The target is a SpoVT-AbrB domain-containing protein from Thermoprotei.

Target sequence: MSQPQSEGGKETPEQQKVDVSKLASIIPPASELRKKEKKLSEKRIRIRFDQSLNEPVARIPSALASMLDIKSDDTVEIVVAGRKKFLFKAVVFESTDENTVYIYPKEVEKNGVADNSIATLRKSQAKSGR

Starting minibinder sequence: QLRRLPPPDPNLSADEADEWYAEMDRVIAEELGRVEEFNFAAINAGGTLADYYDVYEEFLRAA

A model of the two together, with the target as the first chain:
Amino acid sequence: MSQPQSEGGKETPEQQKVDVSKLASIIPPASELRKKEKKLSEKRIRIRFDQSLNEPVARIPSALASMLDIKSDDTVEIVVAGRKKFLFKAVVFESTDENTVYIYPKEVEKNGVADNSIATLRKSQAKSGR
Amino acid sequence: QLRRLPPPDPNLSADEADEWYAEMDRVIAEELGRVEEFNFAAINAGGTLADYYDVYEEFLRAA
Repeated sequence: MSQPQSEGGKETPEQQKVDVSKLASIIPPASELRKKEKKLSEKRIRIRFDQSLNEPVARIPSALASMLDIKSDDTVEIVVAGRKKFLFKAVVFESTDENTVYIYPKEVEKNGVADNSIATLRKSQAKSGR
Repeated sequence: QLRRLPPPDPNLSADEADEWYAEMDRVIAEELGRVEEFNFAAINAGGTLADYYDVYEEFLRAA
């Protein structure tokens, strides 16, 4: 009976040669910057339709935008499982409900997505038309 | 009795993560029938893959 060991492989420390004259300047900043940003690549959220919008915009709570490194005018992707990906221009706003994003409803309604659905929010990486 | 999904790989691609969420929603609907309650709990916990799995484990324990 072989048991799969949950060995995540050996964490070979990156091949970090110790340059004595640069040791202090290399170690803390890179590691701390990555951890300190605490940026997520995606987050599931509630979507609500905002019928006052007249163009494909997603109004994103500022706390949520910060977690995902989204700024106003960035392109964001909202994905509903089993449906489609929809692209929106981000508009950051102040909200007490950081888990709700308000979106332009036209295209998503056409695809059978209901108001108050659960979706995934991501900052879009597709910049140059792909 | 209840099916168990494996923990998600934290390095899934965007498409793989979307597939994982879709499978999780399907399993919760088939096994527990409390999809809206589950999703809202998972979103409130943080809304990441890891948060979804943690809440799933809690729902299995309570079932």

Every structure and outcome described here is a computed prediction, not a laboratory measurement.

## Step 1: Asp18Phe

In the Asp18Phe variant, predicted recognition of the target is far poorer than in the starting design, and no reliable binding pose emerges. Asp18, on the binder's first helix, forms a salt bridge with target Arg122 and rests against target Val79. Phenylalanine removes a negative charge lying close to target Glu77, but it also forfeits the salt bridge and adds a bulky ring. The starting design remains the parent sequence, the best so far and the basis for the next edit.

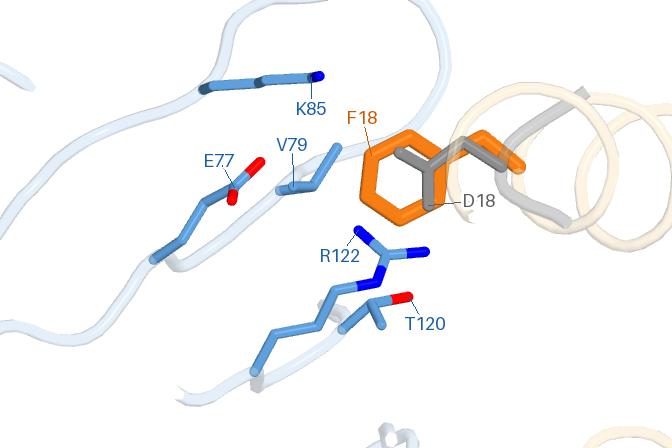
Asp18Phe is overlaid on the parent pose near target Glu77, Val79 and Arg122, with the old side chain gray, the new one orange and target residues blue. These views use one predicted model apiece and draw its polar contacts as dashes; a bond that most other predictions lack is treated as absent in the text.

## Step 2: Ala17Glu

Were the binder to take on Ala17Glu, the expected result would be a large loss of binding. Ala17, in the first helix, only grazes target Glu42 and Arg122. The variant cannot be placed with confidence, possibly because repulsion from Glu42 outweighs any attraction to Arg122.

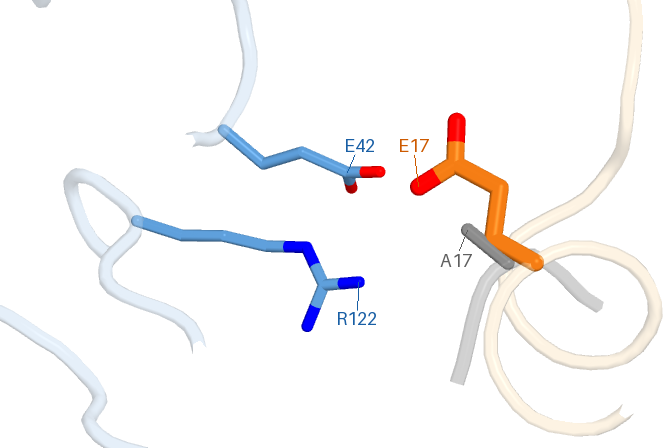
Ala17Glu is overlaid on the parent pose beside target Glu42 and Arg122.

## Step 3: Tyr21Trp/Phe40Ser

Carrying Tyr21Trp/Phe40Ser, the binder is severely impaired in predicted binding relative to the parent sequence. Tyr21 in the first helix lies against target Arg44, while Phe40 in the second covers target Arg46 and Ile118. Enlarging one ring and removing the other leaves no dependable pose, and either edit could be responsible.

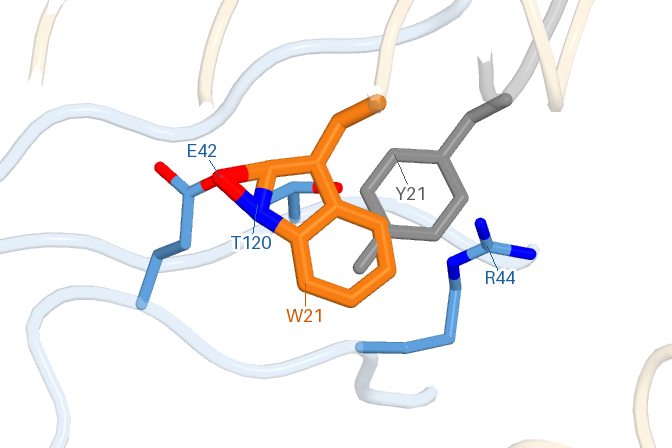
Tyr21Trp is shown with target Glu42, Arg44 and Thr120.

## Step 4: Asp18Thr/Tyr21Phe

Of the parent sequence and the Asp18Thr/Tyr21Phe variant, the better predicted binder is the parent, by far. Threonine lacks the charge that pairs with target Arg122, and phenylalanine strips the hydroxyl from the ring beside target Arg44. The modelled complex is too uncertain to show which loss matters more.

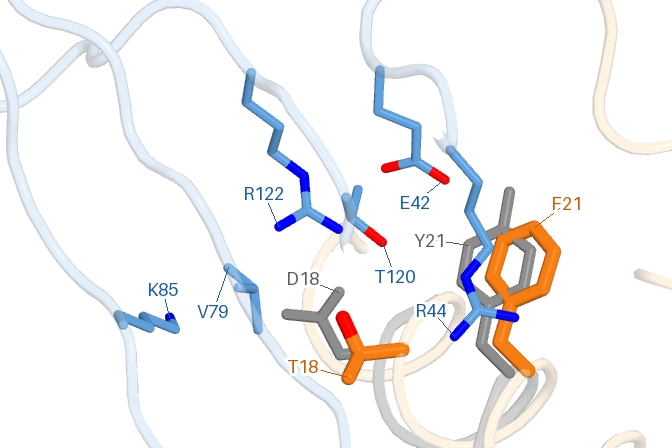
Asp18Thr/Tyr21Phe is overlaid on the parent pose near target Glu42, Arg44, Val79 and Arg122.

## Step 5: Asp18Ser

In the Asp18Ser variant, computed recognition is much poorer than in the parent sequence, with no well-defined pose. Serine is small and polar, so crowding is an unlikely cause. Since serine and phenylalanine both fail here, the probable requirement is the carboxylate that pairs with target Arg122.

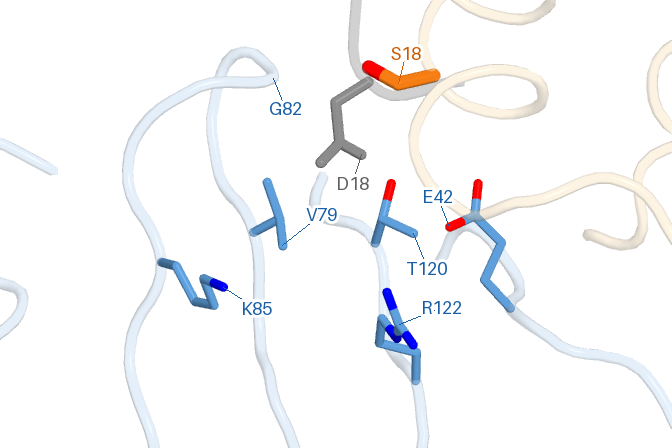
Asp18Ser is shown with target Val79, Lys85, Thr120 and Arg122.

## Step 6: Asp15Ile/Tyr52Val

Were the binder to adopt Asp15Ile/Tyr52Val, the predicted result would be essentially no change in binding. Isoleucine gives up the salt bridge from first-helix Asp15 to target Lys85 and finds no lasting contact in return. On the third helix, valine still touches target Arg44 as Tyr52 does, although binder Ile43 loses its contact with that arginine. Neither the salt bridge nor the aromatic ring appears essential, but without a gain the parent sequence is retained.

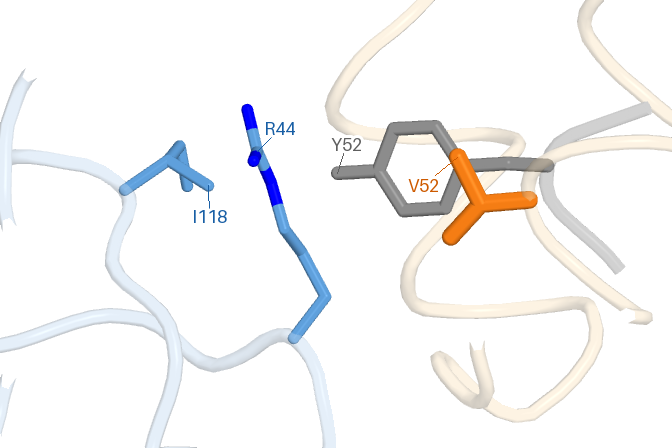
Tyr52Val is shown with target Arg44 and Ile118.

## Step 7: Ile43Ser

Carrying Ile43Ser, the binder is predicted to be greatly impaired relative to the parent sequence. Ile43 projects from the second helix to nestle among target Arg44, Ile45, Asn99 and Ile118. Serine offers little of that nonpolar surface, which probably explains why the variant has no convincing placement on the target.

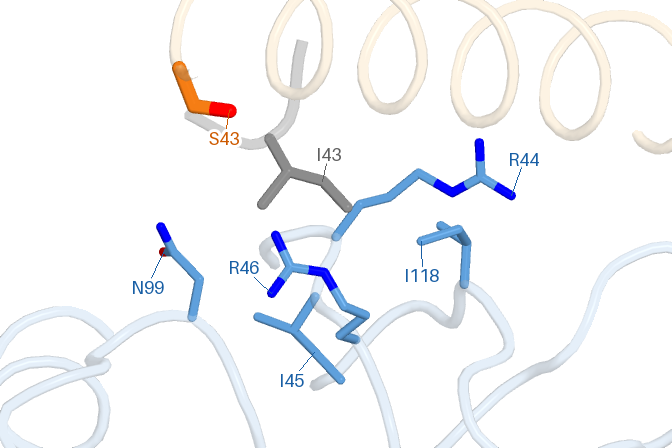
Ile43Ser is overlaid on the parent pose among target Arg44, Ile45, Asn99 and Ile118.

## Step 8: Asn39Leu/Ile43Tyr

Between the parent sequence and the Asn39Leu/Ile43Tyr variant, the prediction strongly favors the parent. Asn39, in the second helix, hydrogen-bonds to target Arg44 and leans on target Ile118. Leucine cannot make that bond, and tyrosine may be too large for the space binder Ile43 occupies. No trustworthy pose results, and the two effects cannot be separated.

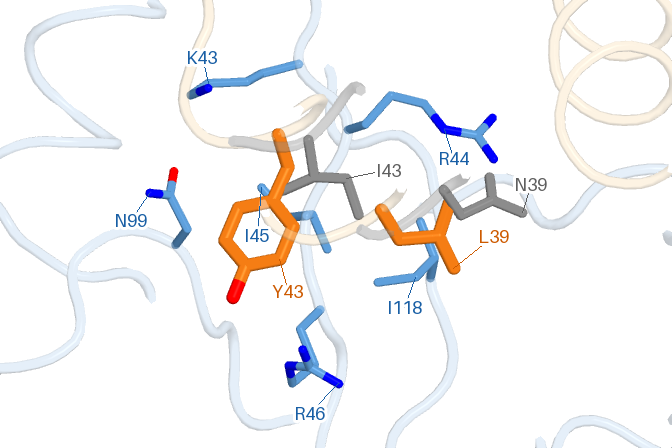
Asn39Leu/Ile43Tyr is shown with target Arg44, Ile45, Asn99 and Ile118.

## Step 9: Ala14Trp/Tyr21Trp

In the Ala14Trp/Tyr21Trp variant, modelled recognition falls far below that of the parent sequence. Ala14, early in the first helix, sits against target Arg122 and hydrogen-bonds to it through the backbone. An indole ring could crowd either this site or that of binder Tyr21 beside target Arg44, though the variant's placement is too uncertain to tell.

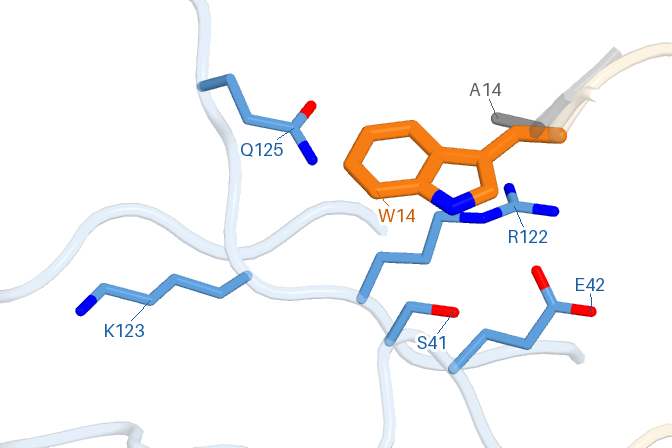
Ala14Trp is overlaid on the parent pose near target Glu42, Arg122 and Lys123.

## Step 10: Ala14Asp/Ile43Asp

Were the binder to take on Ala14Asp/Ile43Asp, a large loss of binding would be expected. Aspartate at position 14 could in principle pair with target Arg122, but at position 43 it brings a charge up to target Ile45 and Ile118. The cost of shedding water from that carboxylate may account for the lack of a reliable pose, although neither edit is tested alone.

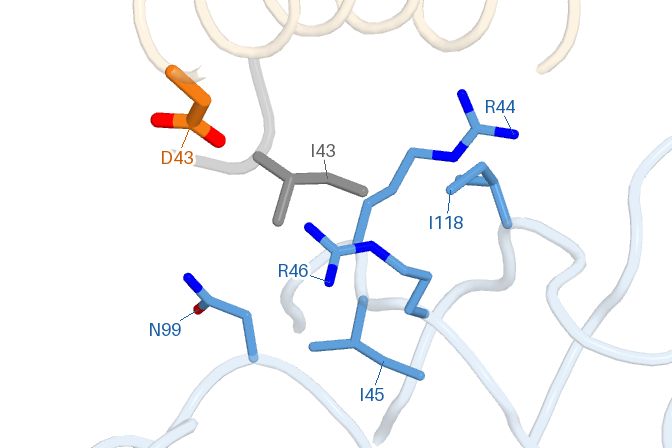
Ile43Asp is overlaid on the parent pose among target Arg44, Ile45, Asn99 and Ile118.

## Step 11: Asp15Glu/Tyr21Phe

Carrying Asp15Glu/Tyr21Phe, the binder is much weaker in predicted binding than the parent sequence and has no settled pose. Both edits are conservative: glutamate keeps the charge facing target Lys85, and phenylalanine keeps the ring facing target Arg44. Because position 15 tolerates isoleucine in step 6, suspicion falls on the missing tyrosine hydroxyl, but this pair does not isolate it.

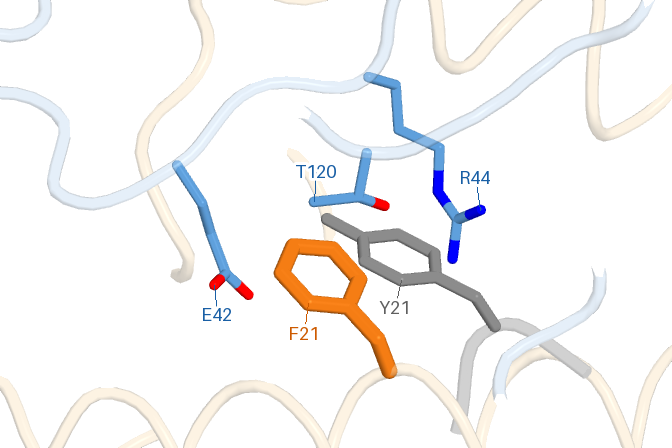
Tyr21Phe is shown with target Glu42, Arg44 and Thr120.

## Step 12: Ala17Trp

Of the parent sequence and the Ala17Trp variant, the parent is by a wide margin the better predicted binder. The light contact of alanine with target Glu42 and Arg122 gives way to a poorly defined complex. A rigid, largely nonpolar ring is plausibly a bad match for these charged neighbors.

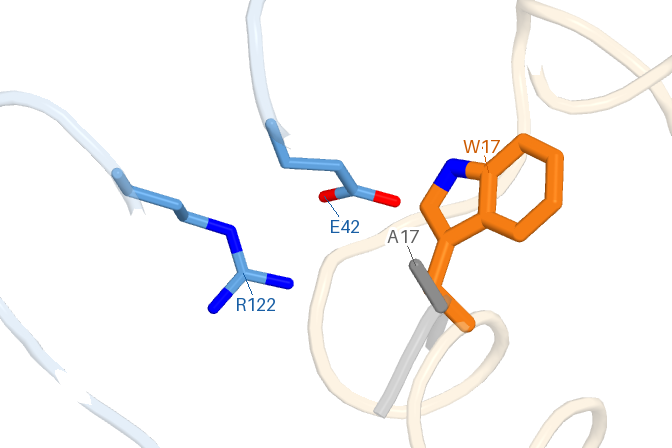
Ala17Trp is overlaid on the parent pose beside target Glu42 and Arg122.

## Step 13: Asn39Tyr

In the Asn39Tyr variant, predicted recognition is far poorer than in the parent sequence. A large ring replaces the compact amide that bonds to target Arg44 and touches target Ile118. The binder can no longer be positioned reliably, perhaps because the ring does not fit between its second helix and the target's strands.

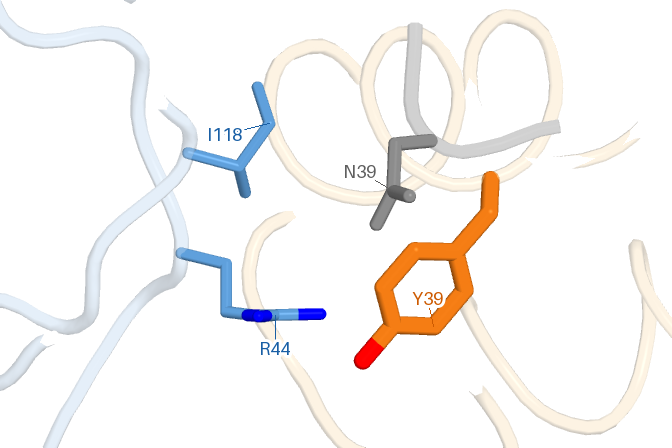
Asn39Tyr is overlaid on the parent pose beside target Arg44 and Ile118.

## Step 14: Asn39Gln/Phe40Glu

Were the binder to adopt Asn39Gln/Phe40Glu, the predicted result would be an improvement in binding. Gln39 stays against target Ile118 but loses the hydrogen bond to target Arg44. Glu40 exchanges the aromatic packing against target Arg46 and Ile118 for a salt bridge with Arg46, while binder Ile43 loses touch with target Ile45 and Asn99. The new charge pair may outweigh these losses, although the gain cannot be assigned to either edit alone. This variant becomes the parent sequence.

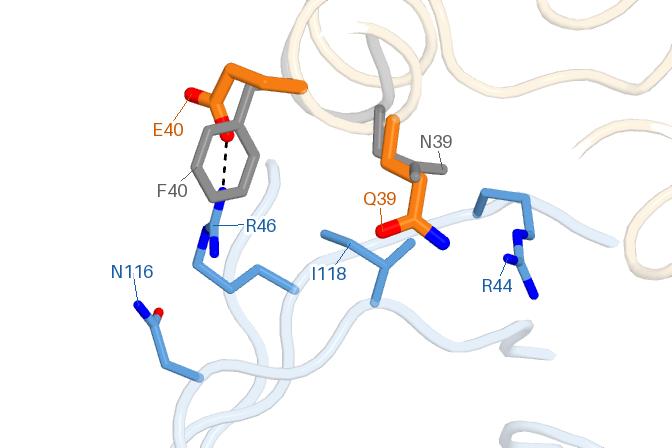
Asn39Gln/Phe40Glu is shown with target Arg44, Arg46 and Ile118.

## Step 15: Asp18Pro/Glu19Asp

Carrying Asp18Pro/Glu19Asp, the binder is impaired in computed binding relative to the new parent sequence. Proline loses the contacts of Asp18 with target Val79 and Arg122 and, lacking an amide hydrogen, may distort the first helix. Binder Glu19 has no steady partner, and Asp19 merely brushes target Arg83. The pose shifts, so that binder Asp15 pairs with target Arg122 and binder Ile43 regains target Ile45 and Asn99, but this apparently does not compensate. Neither edit is kept.

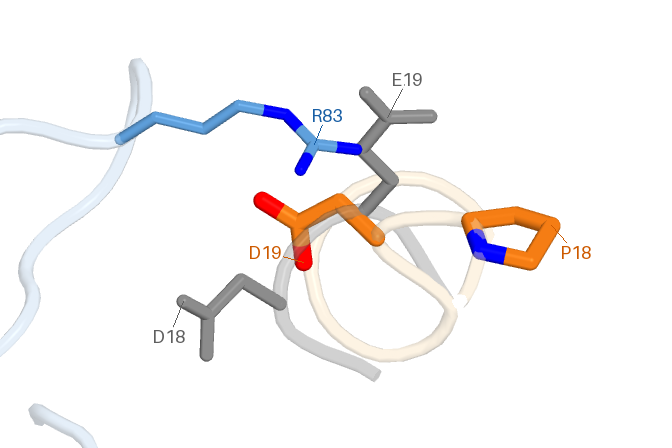
Asp18Pro/Glu19Asp is shown near target Arg83, with the parent binder overlaid on the new pose.

## Step 16: Gly46Gln/Gly47Gln

Of the parent sequence and the Gly46Gln/Gly47Gln variant, the parent is predicted to bind far better. Both glycines lie in the loop between the second and third helices, where the backbone of Gly46 hydrogen-bonds to target Lys43 and that of Gly47 to the backbone of target Arg44. Glycine permits turns and close approaches that other residues resist, which may be why the variant finds no credible pose.

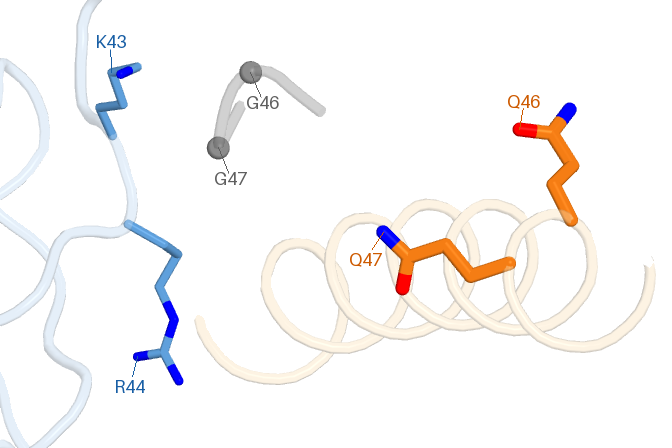
Gly46Gln/Gly47Gln is overlaid on the parent pose beside target Lys43 and Arg44.

## Step 17: Trp20Leu/Ala22Asp

In the Trp20Leu/Ala22Asp variant, predicted recognition is improved over the parent sequence. Neither first-helix position makes lasting contact in the parent, and Leu20 still makes none. Asp22, however, meets target Ala81 and hydrogen-bonds to the backbone of target Gly82 and Arg83, a role that suits a short carboxylate beside a loop. Binder Asp18 now touches target Arg83, though it also nears the like charge of target Glu77, and binder Ile43 recovers target Ile45. The contacts point to Asp22, but an indirect contribution from Leu20 cannot be excluded. Both edits are carried forward.

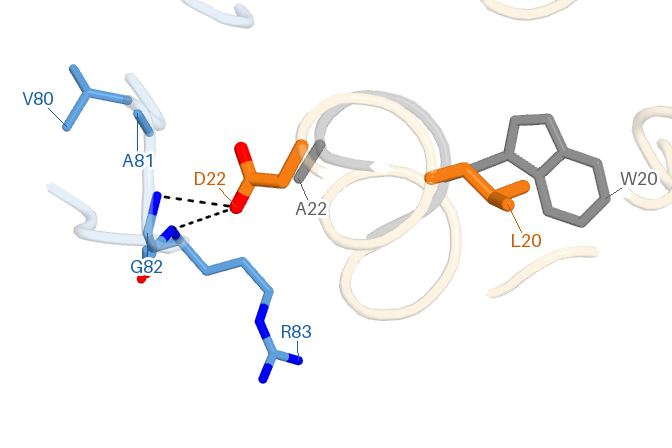
Trp20Leu/Ala22Asp is shown with target Val80, Ala81, Gly82 and Arg83.

## Step 18: Ala14Val

Were this parent sequence to take on Ala14Val, the expected result would be a large loss of binding. Valine still touches target Arg122, but the backbone hydrogen bond to it disappears and the pose moves. Binder Tyr21 loses a hydrogen bond that it makes to target Glu42 in the parent. In exchange, binder Asp22 pairs with target Arg44, binder Gly46 bonds to target Lys43, and binder Asp18 draws away from target Glu77. These mixed changes do not readily explain so large a loss, though branched valine may fit a close helical contact poorly. Alanine is retained.

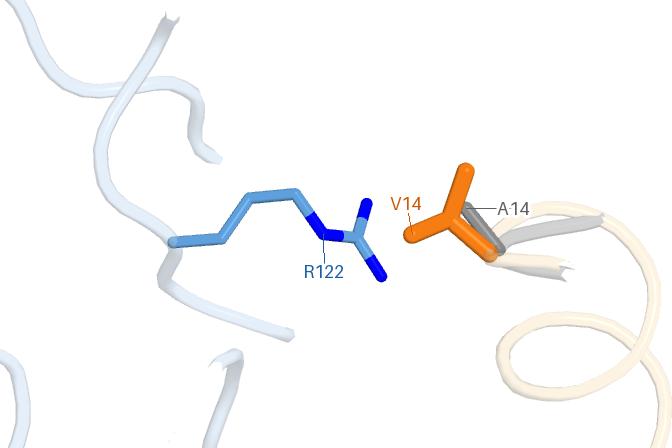
Ala14Val is shown beside target Arg122, with the parent binder overlaid on the new pose.

## Step 19: Ala17Arg

Carrying Ala17Arg, the binder is improved in predicted binding relative to the parent sequence. Where alanine scarcely reaches the target, arginine lies along target Glu42 and forms a salt bridge with it. The gain comes despite the nearby positive charge of target Arg122 and the loss of binder Ala14's contacts with that residue. Given the failures of glutamate and tryptophan in an earlier parent, a flexible, positive partner for Glu42 seems to be what suits this site. The edit is kept.

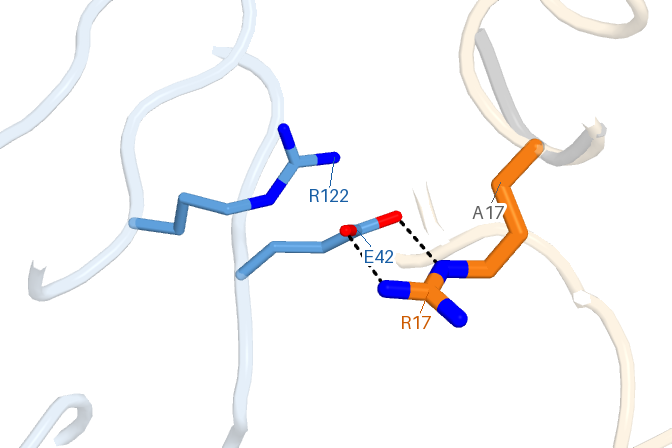
Ala17Arg is shown beside target Glu42 and Arg122, with the parent binder overlaid on the new pose.

## The final design and what the target favors

The highest-ranked design of the series carries Ala17Arg/Trp20Leu/Ala22Asp/Asn39Gln/Phe40Glu. Its interface is modelled with confidence, and it is predicted to bind far better than the starting design.

Final sequence: QLRRLPPPDPNLSADERDELYDEMDRVIAEELGRVEEFQEAAINAGGTLADYYDVYEEFLRAA

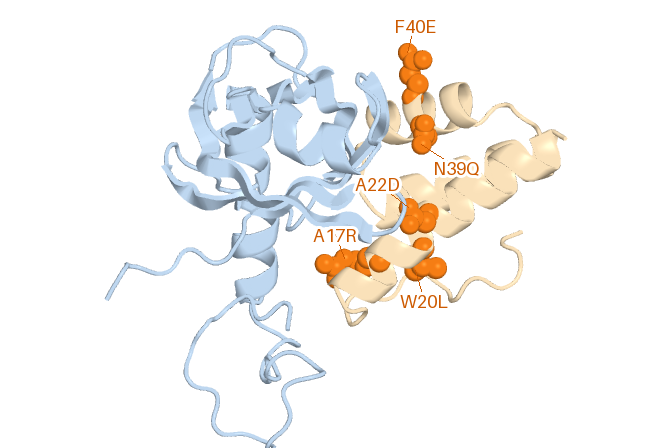
The whole final complex is shown with the target pale blue, the binder pale orange and the side chains that differ from the start as orange spheres.

The predictions favor a first helix whose charges match the target locally. Binder Asp18 pairs with target Arg122, and every variant replacing it fares worse. Binder Asp15, Glu19 and Asp25 pair with target Lys85, Arg83 and Arg44, respectively, although the first of these bridges appears dispensable. Position 17 favors arginine, facing target Glu42, and position 21 appears to favor tyrosine, whose hydroxyl can bond to Glu42 while its ring rests on target Arg44. Binder Asp22, introduced together with Leu20, engages the target loop at Ala81 and Gly82.

On the second helix, the predictions favor nonpolar Ile43 against target Arg44, Ile45, Asn99 and Ile118. Binder Gln39 and Glu40 are favored as a pair, although the salt bridge to target Arg46 does not persist in the final model. The following loop is best left with its glycines, with binder Gly47 bonding to the backbone of target Arg44, whereas position 52 seems to accept tyrosine or valine.

The substitutions to avoid, by these predictions, are valine at binder position 14, glutamate or tryptophan at 17, uncharged residues at 18, tyrosine at 39 and serine at 43. Other enlargements of Ala14, other polar residues at 43 and replacements of Tyr21 or the loop glycines are also disfavored, though only on the evidence of paired edits.